Changes to a minibinder against a Bacteroidota anti-sigma factor antagonist

The starting design was an 81-residue minibinder that laid two helices and their connecting loop against an anti-sigma factor antagonist from Bacteroidota. All structures and shifts in binding described here were computed, not measured.

Target sequence, possibly one domain of the protein: MDFNYNISNKGNYAIVEMSGNLIDKNQATPLLEDIQALIDKGINSFVISMENFRYLNSNGLNVLVNILTKSRKNGGDTTICCISDKIKELLIITKLNTVFTITEDLPAAISQFQN

Starting binder: NSKKEEKEEEKLEEFEKIKNEFINFVFDLLMEKYYGKNLEKVKKFLDEFQEEMKKAKKKGDVKEARKIKERYAKLIKELLQ

Predicted complex (target, then binder):
């Protein structure tokens, strides 16, 4: 109820649409299992859209880092998009923005994995 | 030797853990409390924290790293009350 996601497999990358609140790592267990299953099939690149996302704490942030790390370890990359201005500002102040590849919108994120 | 290399690796992991705990604390506190004021002072404290942690890491002084975390966590908490 508080955290929901939808995954769209595009062949050489997948789009993860996150919504709600991510404050406890256990909320993301099904997502991480689905990510691993995609990696096992050779899909190692992800676009995480946070357009409908309301709230994230440091636990939720670590879930995003986990996905990014798994992606890069397997030869892919992970891009995050549609981050609220509040979250973006906090990532910049803590310098965590240097860890992630961030784009403003979904088309920009998708363009990184096409062509 | 191998035992010395493991002890050095454990120290480096502990420095990274202390740093991550502080950053997570700051991120959570800023998410709970708005922020639009005092962010420049928070940014200054974060820069100072990182410089002091770099010095402690260079010396291998994990005890000092924990003191640095406690000191800056208190400063930021008081600032954002």
């Amino acid at each position: 109820m508080d955290f929901n996601y939808n995954i769209s497999n595009k062949g050489n990358y997948a789009i993860v649409e996150m919504s709600g609140n991510l404050i406890d790592k256990n909320q993301a267990t099904p997502l991480l299992e689905d990510i691993q299953a995609l990696i096992d099939k050779g899909i190692n690149s992800f676009v995480i859209s946070m357009e409908n996302f309301r709230y994230l704490n440091s636990n939720g942030l670590n879930v995003l880092v986990n996905i990014l790390t798994k992606s890069r370890k397997n030869g892919g990359d992970t891009t995050i998009c549609c981050i609220s201005d509040k979250i973006k500002e906090l990532l910049i102040i803590t310098k965590l923005n240097t860890v992630f590849t961030i784009t403003e919108d979904l088309p920009a994120a998708i363009s990184q994995f096409q062509n | 030797n191998s035992k010395k290399e493991e002890k050095e690796e454990e120290k480096l992991e502990e420095f990274e853990k202390i740093k991550n705990e502080f950053i997570n604390f700051v991120f959570d506190l800023l998410m709970e409390k708005y922020y639009g004021k005092n962010l420049e002072k928070v940014k200054k404290f974060l820069d100072e924290f990182q410089e002091e942690m770099k010095k402690a890491k260079k010396k291998g002084d994990v005890k000092e790293a924990r003191k640095i975390k406690e000191r800056y966590a208190k400063l930021i908490k008081e600032l954002l009350q």

On the binder's first helix, Ile23, Phe27, Leu30 and Met31 covered a largely hydrophobic target patch that included Leu61, Ile87, Leu90 and Leu96, while binder Asp28 hydrogen-bonded to target Ser58. The second helix lay along target Ile93 and Thr94, with binder Asp47 forming a salt bridge to target Lys95. Each mutant was made from the incumbent, the best binder up to that point.

D28Q+L30F replaced the aspartate bonded to the backbone and side chain of target Ser58, and a leucine resting on target Leu90. Computed binding went down sharply. No reliable complex emerged, possibly because glutamine lacks the charge and short reach that suited the serine site.

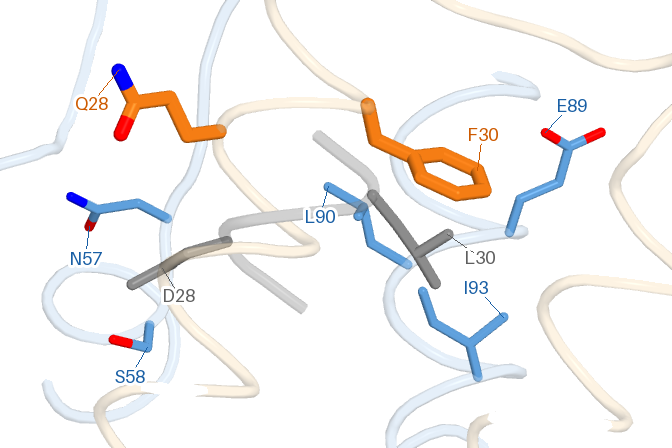
D28Q+L30F beside target Ser58 and Leu90, with old side chains in gray, new ones in orange and target residues in blue. Only one of the repeated predictions is pictured each time, with dashes for its possible hydrogen bonds; a bond that most other predictions lack is treated as absent in the text.

V26L+D28Y changed the same aspartate and a valine that grazed target Thr94. The mutant underperformed badly in silico and could not be placed with confidence. A bulky tyrosine probably could not reproduce the aspartate's hydrogen bonds.

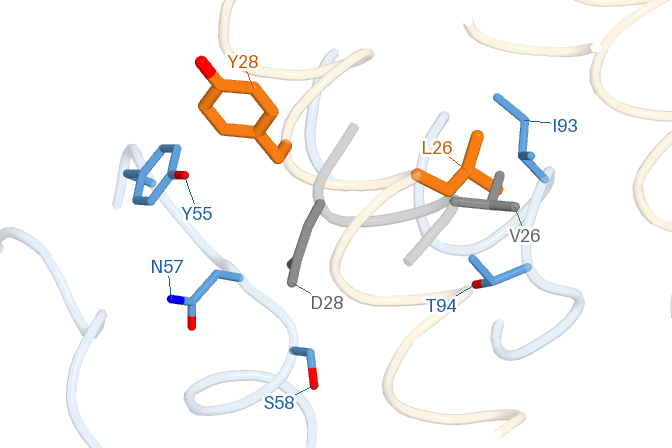
V26L+D28Y with target Tyr55, Ser58, Ile93 and Thr94.

F27A+V42I altered the ring seated against target Leu56, Asn57, Leu61 and Leu90, and a valine at the edge of target Ile93. The calculation strongly disfavored the pair. The binding mode was left uncertain, plausibly because alanine emptied the middle of the hydrophobic interface.

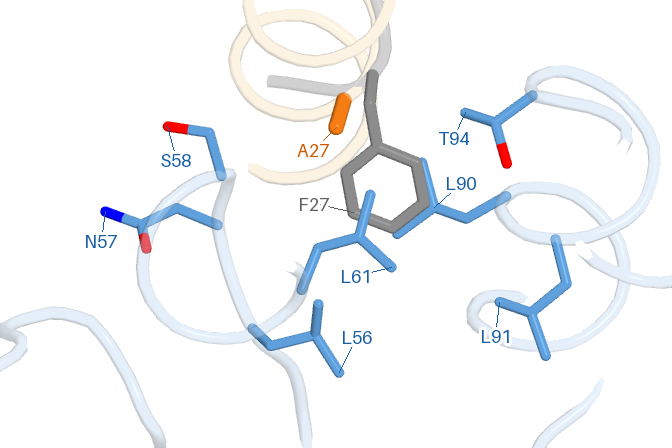
F27A among target Leu56, Asn57, Leu61 and Leu90.

In N24Y+L30I, the outgoing asparagine had leaned on target Ser58 and the leucine on target Leu90. Computed binding went down. With no dependable model of the complex, crowding by the tyrosine was only a guess.

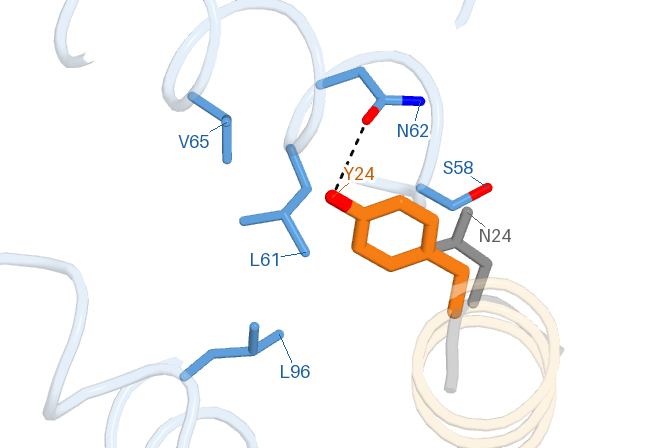
N24Y near target Ser58, Leu61 and Asn62.

D28N+L46V changed the partner of target Ser58 and a leucine lying against target Ile93 and Thr94. It underperformed in silico, with no settled placement. Asparagine keeps aspartate's size without its charge, and valine reaches less far than leucine, so either could have contributed.

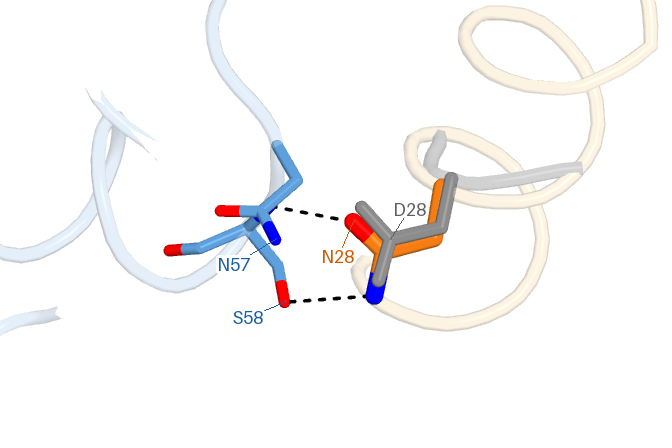
D28N beside target Asn57 and Ser58.

N24V+L46V put valines in place of the asparagine on target Ser58 and the leucine on target Ile93 and Thr94. This mutant was disfavored by the calculation. Its contacts could not be read reliably, though valine's modest helix propensity may have mattered at both sites.

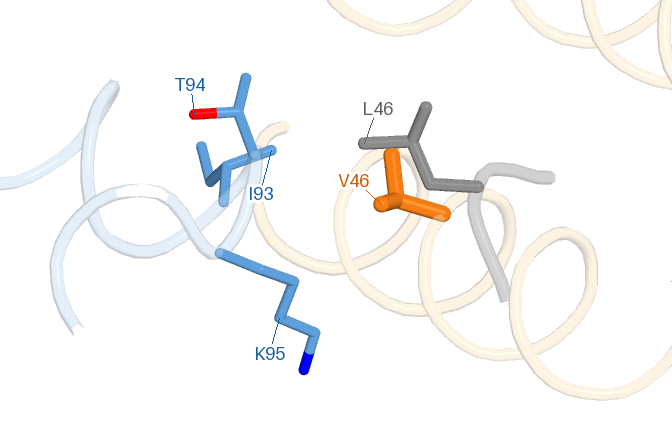
L46V facing target Ile93, Thr94 and Lys95.

L30R+L46Q exchanged the leucines that covered target Leu90, Ile93 and Thr94. Computed binding fell steeply, and no trustworthy arrangement was found. Polar side chains were presumably poor partners for this mostly nonpolar surface.

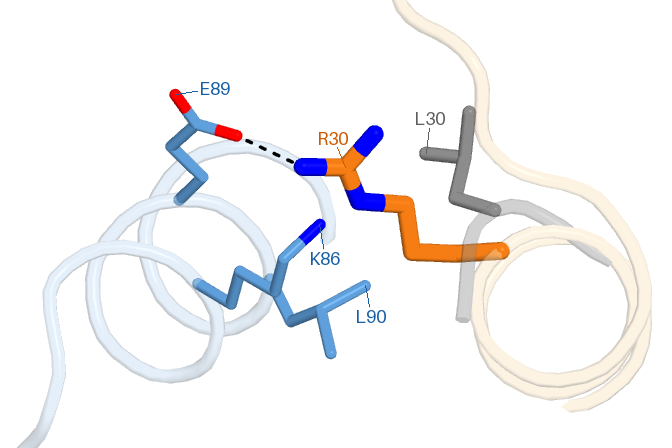
L30R with target Lys86, Glu89 and Leu90.

L30Q+E32K replaced the leucine on target Leu90 and a glutamate that brushed target Tyr55. It underperformed the incumbent in silico. The docking was uncertain, leaving both lost hydrophobic contact and the charge reversal as possible causes.

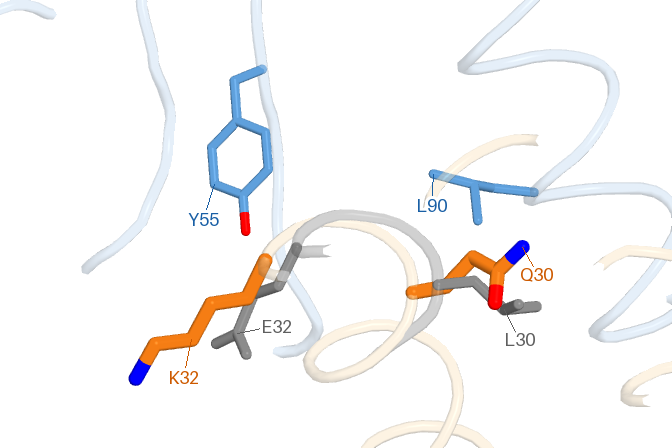
L30Q+E32K near target Tyr55 and Leu90.

L39N+L46W changed two second-helix leucines, the former against target Glu89 and Ile93, the latter against target Ile93 and Thr94. The calculation disfavored it and gave no clear binding mode. Asparagine may have offered too little nonpolar surface, or tryptophan too much bulk.

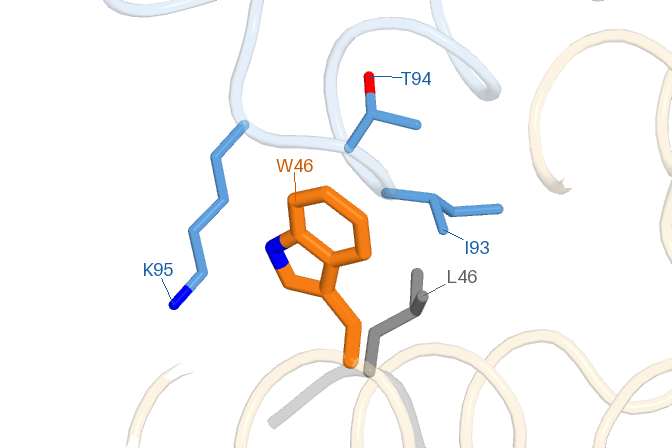
L46W beside target Ile93, Thr94 and Lys95.

D28E+V42L added a carbon each to the aspartate on target Ser58 and the valine near target Ile93. Computed binding dropped a long way, and the complex was poorly defined. Since glutamate kept the charge, the result hinted that length also mattered at binder position 28.

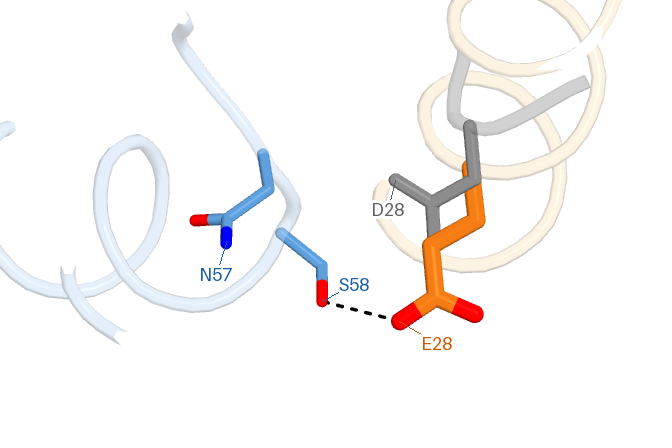
D28E next to target Asn57 and Ser58.

F27V+D28N altered the neighbors that met target Leu61 and Leu90 on one hand and target Ser58 on the other. The mutant underperformed by a wide margin in silico. No convincing fit remained, perhaps because central packing and polar anchoring suffered together. The starting design was still the incumbent.

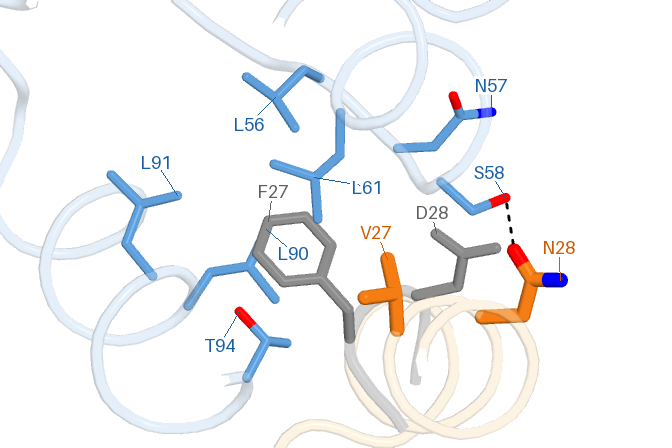
F27V+D28N among target Leu56, Ser58, Leu61 and Leu90.

F27W+L46F enlarged both the ring on target Leu56, Asn57, Leu61 and Leu90 and the leucine on target Ile93 and Thr94. Computed binding went up greatly, and both changes were carried forward. Binder Trp27 hydrogen-bonded to the backbone of target Leu56 and nestled against target Asn57, Ser58, Leu61, Ile87, Leu90 and Leu91. Binder Phe46 lay on target Thr94 and Lys95. That lysine also gained contact with binder Gln50 but came near the like charge of binder Lys43, while binder Ile23 and Met31 let go of target Leu96 and Ile87, respectively. The indole's broader face and NH donor offered a likely explanation, although neither change was tested alone.

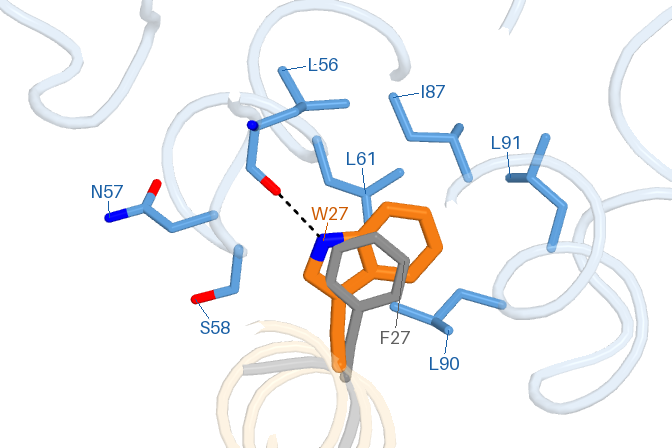
F27W surrounded by target Leu56, Leu61, Ile87, Leu90 and Leu91.

N24F+W27F replaced an asparagine that touched target Ser58 and now bonded to target Asn62, and reverted the tryptophan bonded to target Leu56. The calculation heavily disfavored it, and no firm placement was obtained. Neither phenylalanine side chain could make those hydrogen bonds, which may have accounted for the loss.

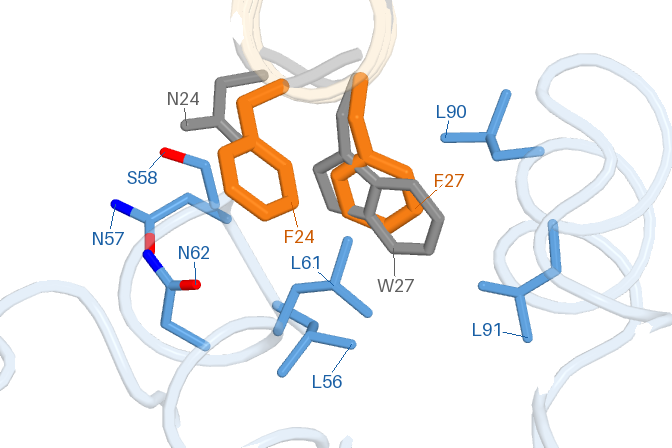
N24F+W27F with target Leu56, Ser58, Asn62 and Leu90.

L30I+Q50A changed a leucine now touching target Leu90 and Ile93, and the glutamine on target Lys95. Computed binding was essentially unchanged, so the incumbent stayed. Binder Ile30 kept only target Leu90, and binder Ala50 scarcely reached the lysine, suggesting that the forfeited contacts were minor.

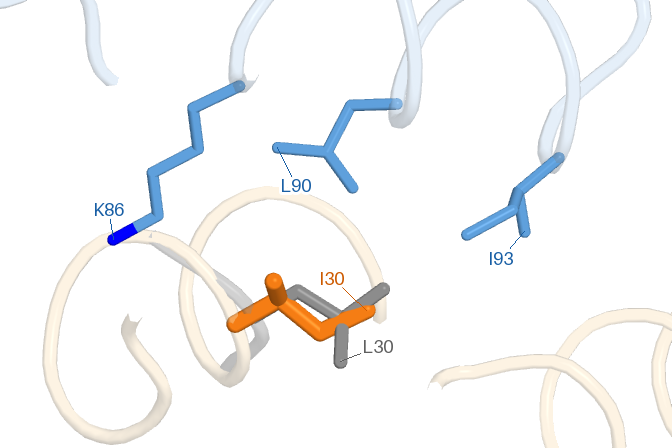
L30I near target Lys86, Leu90 and Ile93.

V26T+V42I replaced two valines, both skimming target Ile93 and the former also target Thr94. The mutant far outperformed the incumbent in silico and took its place. Binder Thr26 made no lasting target contact, and binder Ile42 still only grazed target Ile93. Elsewhere, binder Glu32 gained a hydrogen bond to target Tyr55, a backbone hydrogen bond to target Lys86 passed from binder Met31 to Leu30, and binder Lys43 no longer sat close to target Lys95. The new residues' own contacts did not explain the gain, which may have come from a small adjustment of the helices.

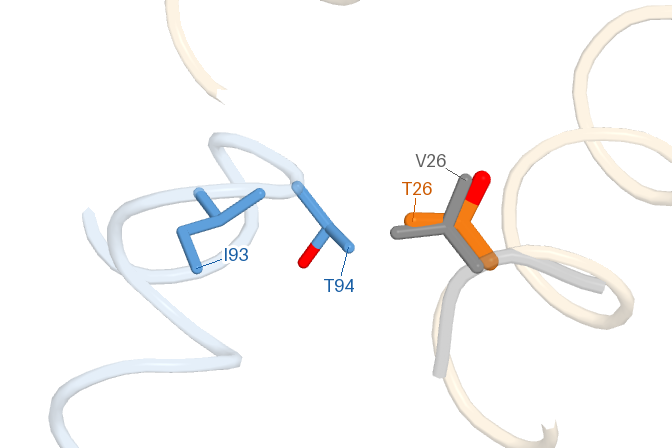
V26T near target Ile93 and Thr94.

M31R+F46M changed the methionine spanning target Tyr55, Lys86 and Leu90 and the ring on target Thr94 and Lys95. Computed binding went down severely. Neither new residue held a steady contact, the hydrogen bonds to target Asn62 and Tyr55 disappeared, and binder Trp27 lost target Ile87. A charge on the hydrophobic patch, removal of the ring, or both probably unsettled the wider interface.

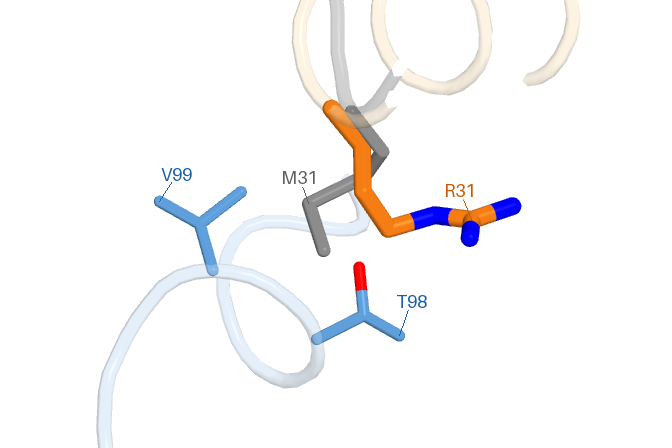
M31R with target Thr98 and Val99, the old binder superimposed on the new pose.

K19R+G36Q altered a first-helix lysine and a loop glycine, neither in regular contact with the target. The pair was strongly disfavored by the calculation. Binder Arg19 just reached target Thr94 and Lys95, and binder Gln36 stayed clear. The bond to target Lys86 reverted to binder Met31, the bond to target Tyr55 vanished, and binder Lys43 left target Ile93. The effect looked indirect, perhaps because the loop needed glycine's backbone freedom.

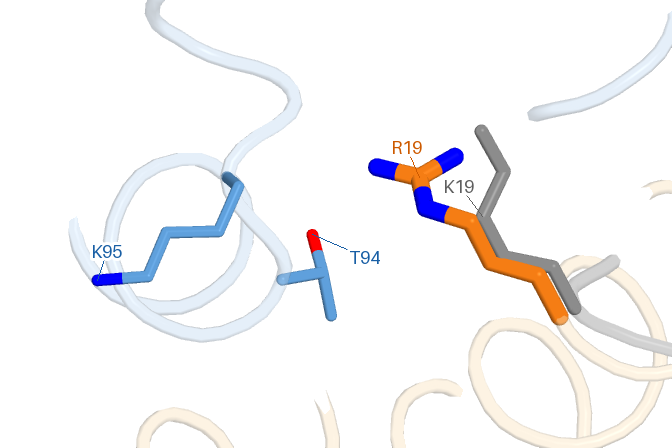
K19R beside target Thr94 and Lys95.

I23S+M31I replaced the isoleucine on target Thr94 and the methionine on target Tyr55, Lys86 and Leu90. It underperformed greatly in silico and yielded no credible complex. Serine likely gave up nonpolar contact, while branched isoleucine may not have fitted where flexible methionine did.

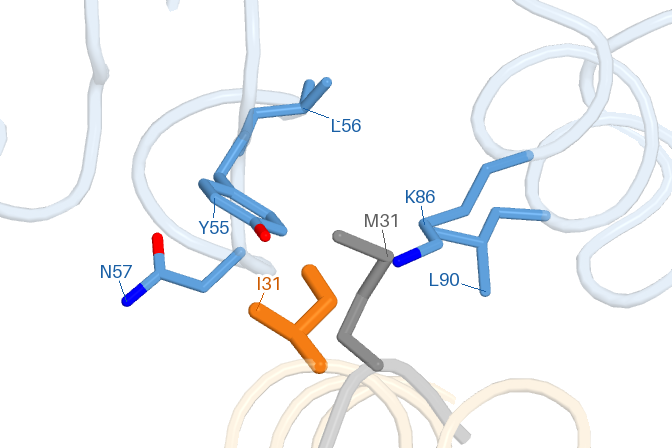
M31I among target Tyr55, Lys86 and Leu90.

The best design overall carried V26T+F27W+V42I+L46F. It far outperformed the start in silico, and its interface was predicted with confidence.

Final binder: NSKKEEKEEEKLEEFEKIKNEFINFTWDLLMEKYYGKNLEKIKKFFDEFQEEMKKAKKKGDVKEARKIKERYAKLIKELLQ

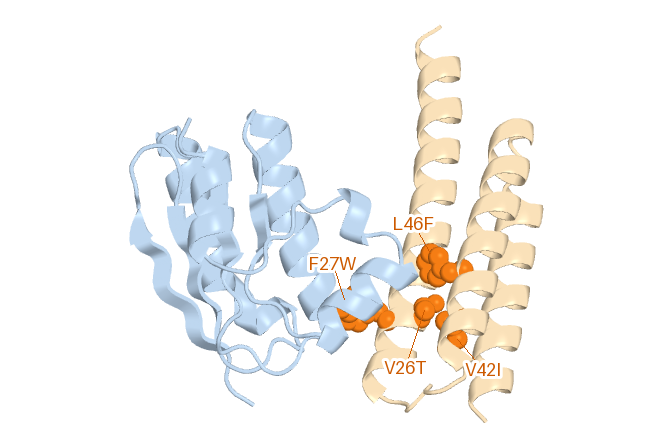
The final complex, with the target in pale blue, the binder in pale orange and side chains that differ from the start as orange spheres.

Because changes came in pairs, preferences at single positions remained inferences. The predictions favored tryptophan at binder position 27, covering target Leu61, Ile87, Leu90 and Leu91 while bonding to the target backbone at Leu56. Beside it they favored a short, charged Asp28 for target Ser58, as every mutant that replaced it lost computed binding. Around this center, the binder did best with nonpolar Ile23, Met31 and Leu39, leucine or isoleucine at 30, and Phe46 against target Thr94 and Lys95. At the rim, binder Asn24, Glu32, Tyr35 and Asp47 made polar links to target Asn62, Tyr55, Glu89 and Lys95, respectively. Binder Thr26 with Ile42 was favored despite little direct contact.

The predictions disfavored mutants that shrank binder position 27, put hydrophobic residues at 24, or brought polar or charged side chains to 23, 30, 31, 39 or 46. They also argued against assuming that residues off the interface, such as binder Lys19 and Gly36, could be changed freely.